# Editing a minibinder against an HxlR-family regulator

The target is an HxlR-family transcriptional regulator from Thermodesulfobacteriota, possibly a single domain of it. The site combines helical residues, strand residues and a protruding loop, and it offers several arginines alongside nonpolar patches.

Target sequence: MISRCGVKELEGKSYRCFFELTLQVIGGKWKPIILYHLSQEKVLRFGALKKSMPGITQRMLTKQLRELEADRLVLREAYNEVPPRVEYSLTELGESLIPIFLEMKEWGIRYEQCVAGEVITGDGYESVEVSSSLADERG

Starting minibinder, 91 residues: DEEEEKEELIERYKNFLEKLMKLAGKKYPKLYNILKKYYNYISNLDNKSYKELKEIFDMEFDQLYEFILSELEKKGDEEKIEEFEELFEER

All structures and outcomes described here come from computation, and none has been measured in an experiment.

In the starting design, binder helix 3 runs across target F46, Q58 and V86, with acidic side chains meeting target K50, R66 and R76. Binder helix 2 lies against the target loop from N80 to P84, and glutamates on binder helix 4 surround target R59. Each step is made from and compared with the running best, initially this design.

## Step 1: F61→S + Q63→M

With F61→S + Q63→M, the design is predicted to bind worse. Both positions are on binder helix 3. Binder F61 rests against target Q58, which serine hardly reaches. Binder Q63 lies against target R45 and R85 and hydrogen-bonds to the backbone of target F46 and G47, whereas methionine keeps only the R45 contact. Losing those bonds is a plausible cost, but this step cannot separate the edits, and neither is kept.

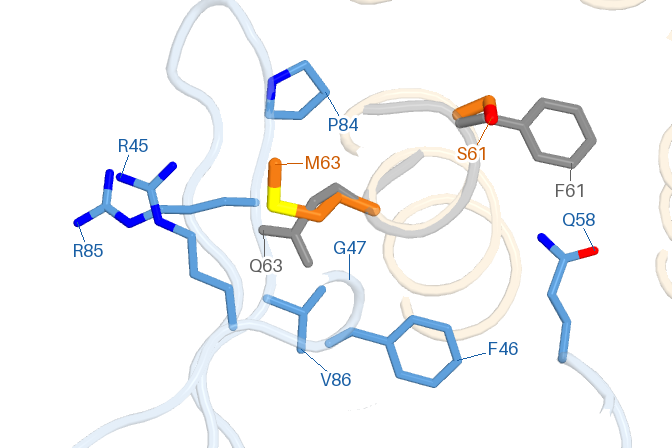
Binder F61→S + Q63→M near target R45, F46, G47 and Q58, with old side chains in gray, new ones in orange and target residues in blue. These views use one predicted model apiece and draw its polar contacts as dashes; the text follows the consensus of the predictions, so the two can differ.

## Step 2: D58→E

D58→E leaves predicted binding about the same. Neither acid makes a steady target contact from this helix 3 position, so a longer side chain with the same charge probably matters little. The running best keeps D58.

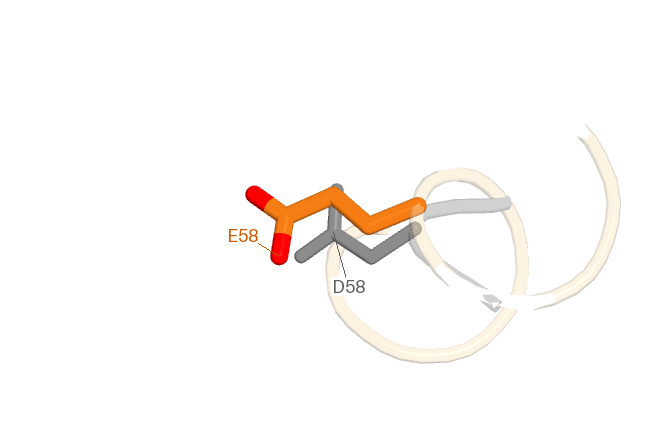
Binder D58→E, with no target residue close enough to be drawn.

## Step 3: F61→A

Predicted binding is essentially unchanged by F61→A, which is not adopted. Alanine gives up most of the ring's contact with target Q58, so that contact appears dispensable. This points toward Q63→M as the cost in step 1, although serine at binder position 61 is not tested alone.

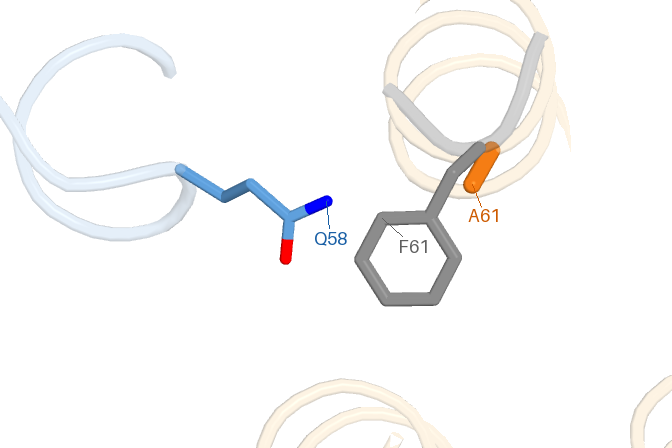
Binder F61→A beside target Q58.

## Step 4: I34→L

I34→L is predicted to weaken binding. On binder helix 2, isoleucine touches target N80, while leucine meets target E81 and P84 instead. Elsewhere, binder M59 loses target A48 and binder Q63 loses target R85, though other contacts form. The differently branched side chain may shift how the binder sits against the loop, but the contacts give no clear cause. I34 stays.

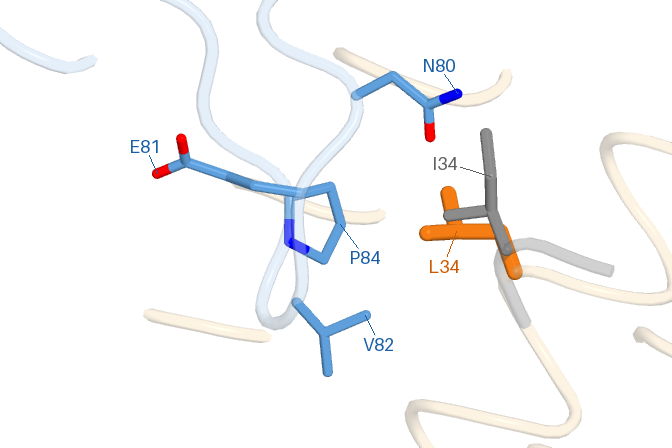
Binder I34→L beside target N80, E81, V82 and P84.

## Step 5: F67→Y + E71→D

The pair F67→Y + E71→D makes no appreciable difference to predicted binding. On binder helix 3, F67 lies against target Y79, N80, P84 and V86, and tyrosine covers much the same patch, trading V86 for A78. Binder E71 only grazes target N80, and the shorter aspartate has no steady contact. Keeping an aromatic ring probably preserves the fit. Neither edit is carried forward.

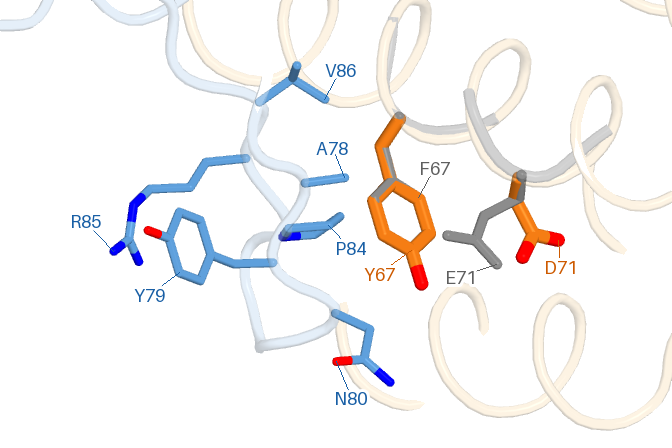
Binder F67→Y + E71→D near target A78, Y79, N80, P84 and V86.

## Step 6: Y65→S

The Y65→S design is predicted to bind far worse and is discarded. From helix 3, binder Y65 lies against target F46 and Q58 and hydrogen-bonds to the backbone of target R59. Serine touches and hydrogen-bonds to Q58 but reaches neither of the others. Nearby, binder D62 loses its salt bridge to target K50. A small polar group apparently cannot replace the ring's cover over target F46.

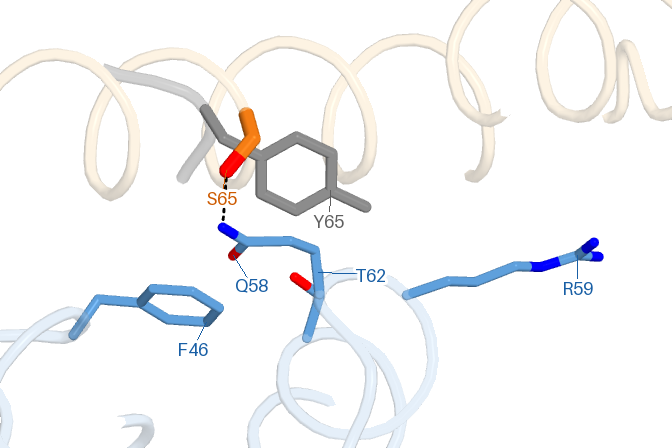
Binder Y65→S among target F46, Q58, R59 and T62.

## Step 7: Q63→E

After Q63→E, the design is predicted to bind about as well as before. Glutamate stays against target R45 and R85 and adds a salt bridge to R45. It keeps a backbone hydrogen bond to target G47 and exchanges the one to target F46 for one to V86. Unlike methionine, both polar side chains can engage the target backbone, which may explain the tolerance. The running best retains Q63.

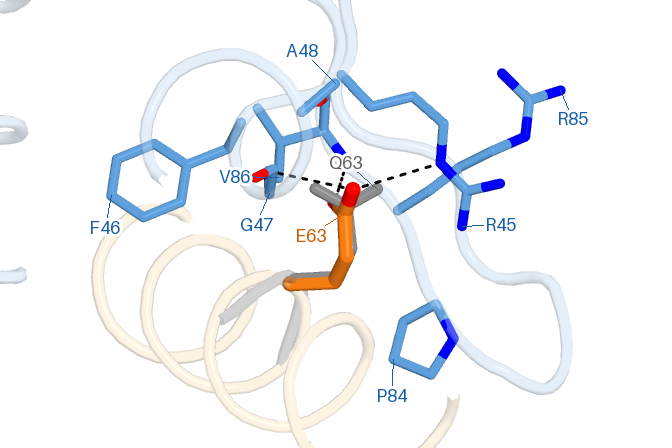
Binder Q63→E near target R45, F46, G47, R85 and V86.

## Step 8: E85→Q

E85→Q is predicted to strengthen binding. On binder helix 4, glutamate forms a salt bridge with target R59, and glutamine replaces it with a hydrogen bond while staying against the arginine. Binder L69 also gains contact with target T62. Because binder E82 and E89 already pair with R59, a neutral partner may relieve crowding of negative charge. This design becomes the running best.

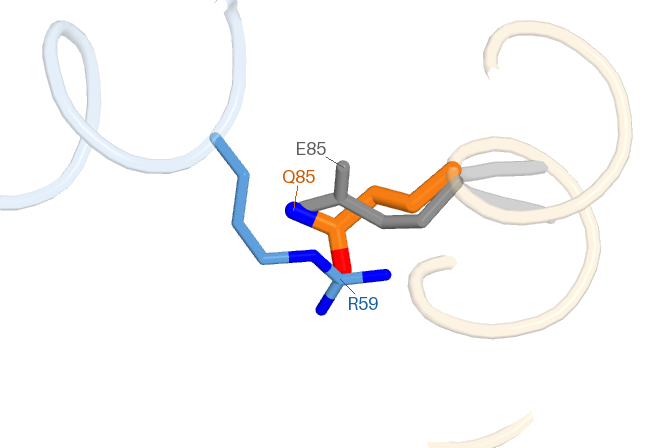
Binder E85→Q beside target R59.

## Step 9: F88→L

With F88→L, the binder is predicted to bind worse, so F88 stays. This helix 4 phenylalanine only brushes target Q58, and leucine makes no steady target contact. Binder Q63 also loses its contact with target R85 and gains a backbone hydrogen bond to target V86. These small changes explain little, and the ring may instead support the binder's own helix packing.

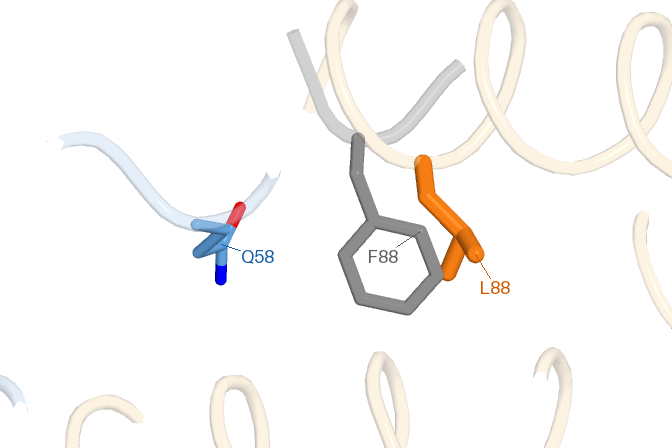
Binder F88→L near target Q58.

## Step 10: K37→Y

K37→Y is predicted to weaken binding greatly and is not kept. On binder helix 2, lysine lies against target V82, and tyrosine touches both V82 and P83. However, binder Y38 and Y41 lose V82, and binder I34 moves from target N80 to P84. The bulky ring may gain its own contact by displacing its neighbors from the loop.

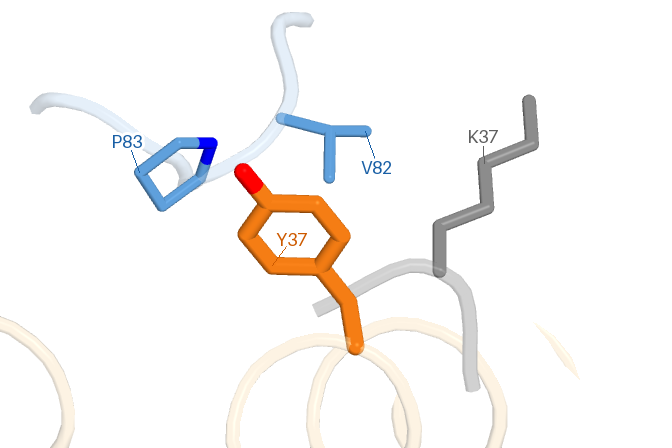
Binder K37→Y against target V82 and P83.

## Step 11: E60→L

The design carrying E60→L is predicted to bind much worse. Binder E60, on helix 3, rests on target P83, which leucine scarcely touches. Binder K37 also loses target V82, and binder Y41 loses P83. Although leucine might seem a natural partner for proline, glutamate may help hold the binder's helices in position around the loop. E60 is retained.

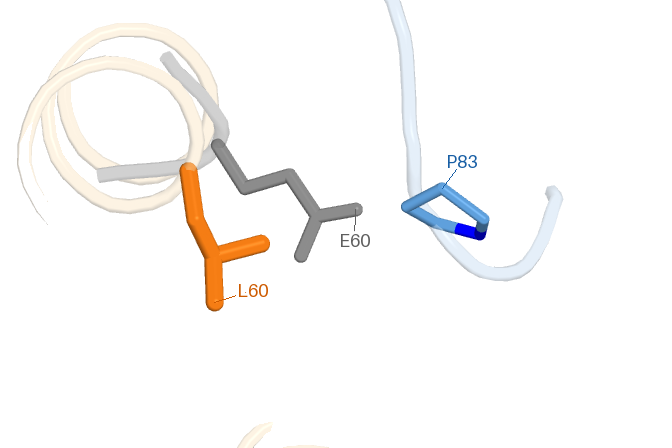
Binder E60→L beside target P83.

## Step 12: F67→S + Q85→E

Together, F67→S + Q85→E are predicted to weaken binding sharply, and both are dropped. Serine gives up the ring's broad contact with target Y79, N80, P84 and V86, and binder I34, Y38 and Y41 also lose contacts with the loop. Glutamate restores the salt bridge to target R59 but undoes the favorable edit of step 8. That reversal probably contributes, and the missing ring plausibly adds to it, though the shares are unresolved.

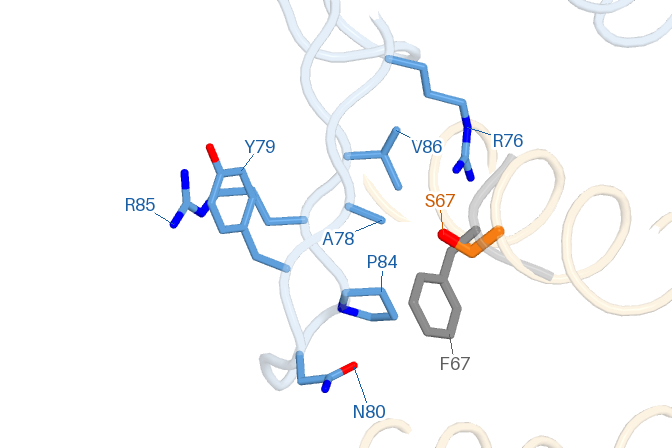
Binder F67→S near target R76, Y79, N80, P84 and V86.

## Step 13: Y65→T

Y65→T is predicted to weaken binding. In the running best, binder Y65 lies against target F46 and Q58, and threonine keeps only Q58. Binder D62 also loses its hydrogen bond to that glutamine. Serine and threonine both give up target F46, which supports the inference that this position needs a large side chain. Y65 stays.

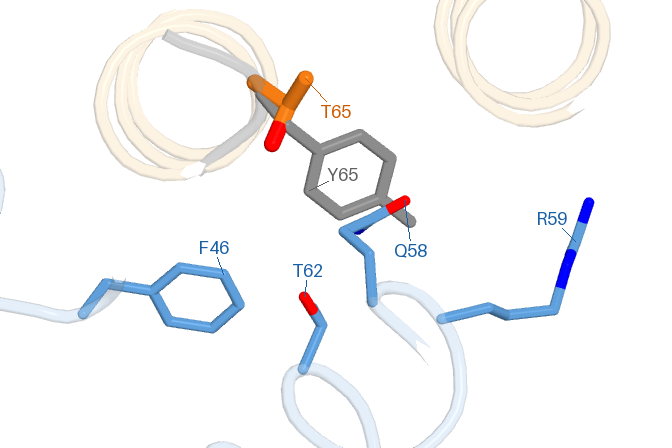
Binder Y65→T among target F46, Q58, R59 and T62.

## Step 14: E60→L + Q85→L

The combination E60→L + Q85→L is predicted to bind far worse and is set aside. The binder cannot be placed on the target with confidence, so its new contacts are unknown. Leucine at binder position 85 cannot form glutamine's hydrogen bond to target R59. However, E60→L alone is already very costly in step 11, so the effect of Q85→L remains open.

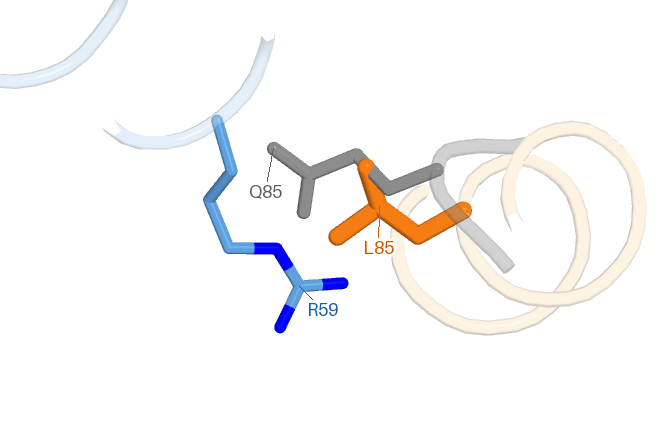
Binder Q85→L near target R59.

## Step 15: I34→K

I34→K has no clear effect on predicted binding and is not adopted. Lysine makes only glancing contact with target N80, where isoleucine rests, and binder K37 and F67 lose target V82 and Y79, respectively. Binder position 34 therefore seems not to require a hydrophobic side chain. The contacts do not explain why lysine is tolerated and leucine is not.

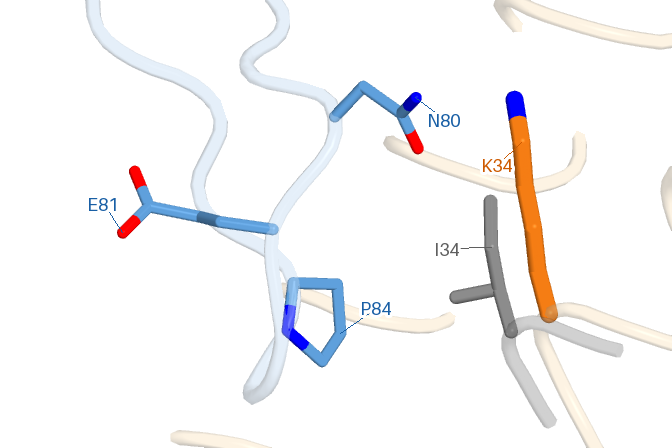
Binder I34→K near target N80, E81 and P84.

## Step 16: Y41→Q + D58→E

With Y41→Q + D58→E, the design is predicted to bind better. On binder helix 2, Y41 lies against target V82 and P83, which glutamine only skims, and binder position 58 still has no steady target contact. Binder I34 gains target P84, while binder F61 loses target Q58 and binder F67 loses target V86.

D58→E alone changes little in step 2, which suggests Y41→Q as the source, although it is not tested alone. Removing the ring may let the loop settle differently against the binder. Both edits enter the running best.

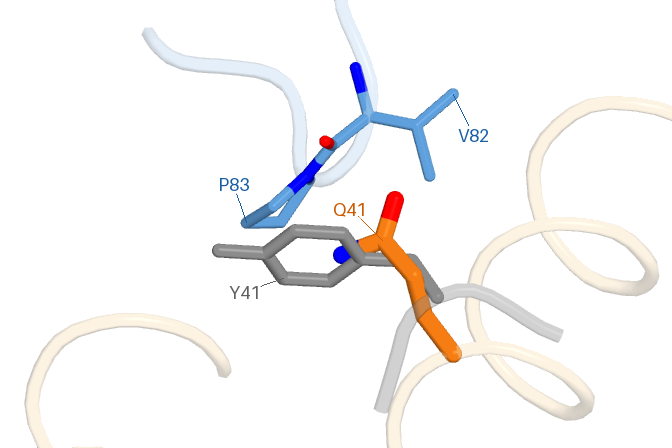
Binder Y41→Q beside target V82 and P83.

## Step 17: F88→N

F88→N is predicted to weaken binding substantially and is not kept. Asparagine adds a hydrogen bond to target Q58, which phenylalanine hardly reaches, but binder E82 loses its salt bridge to target R59. Leucine is also unfavorable here, so the large ring may brace helix 4, a role that a small polar residue would fill even less well.

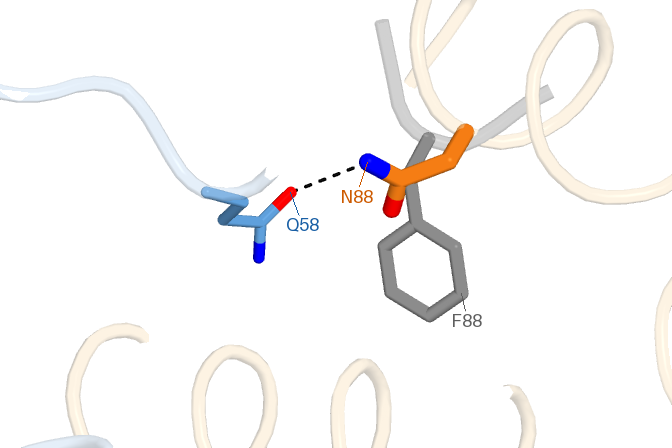
Binder F88→N beside target Q58.

## The final design

The best design overall comes from step 16 and carries Y41→Q + D58→E + E85→Q. It is predicted to bind far better than the starting design, and its interface is modelled with confidence.

Final sequence: DEEEEKEELIERYKNFLEKLMKLAGKKYPKLYNILKKYYNQISNLDNKSYKELKEIFEMEFDQLYEFILSELEKKGDEEKIEEFQELFEER

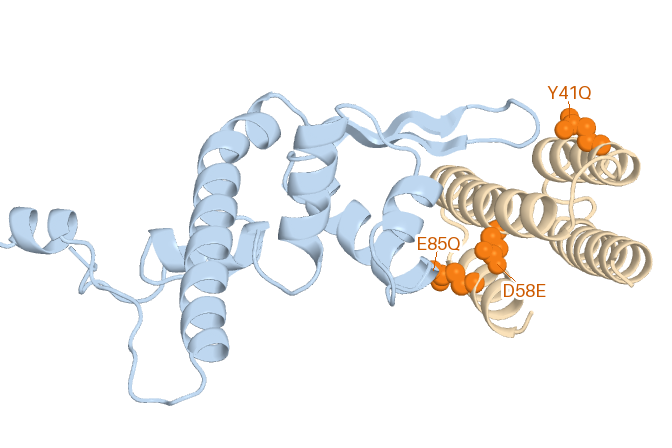
The whole final complex, with the target in pale blue, the binder in pale orange and side chains that differ from the start as orange spheres.

## What this target wants from a binder

The predictions favor an interface centered on binder helix 3, with Y65 against target F46 and Q58 and an aromatic ring at binder position 67 against target A78 to N80 and P84. Glutamine or glutamate suits binder position 63, where it hydrogen-bonds to the target backbone. Binder D62 pairs with target K50, binder E66 with target R66, and binder E73 with target R66 and R76, although no edit tests these acids.

At target R59, the favored arrangement is a neutral Q85 between binder E82 and E89. Around the target's V82–P84 loop, the predictions favor keeping binder K37 and E60, with isoleucine or lysine at binder position 34. Glutamine at binder position 41 is favored in combination with E58. Binder F61 appears dispensable, whereas binder F88 matters despite hardly meeting the target.

The predictions disfavor small polar residues at binder position 65 and probably 67, tyrosine at 37, leucine at 34 or 60, and leucine or asparagine at 88. An added salt bridge or hydrogen bond does not by itself improve predicted binding, so each edit is best judged together with its effect on neighboring contacts.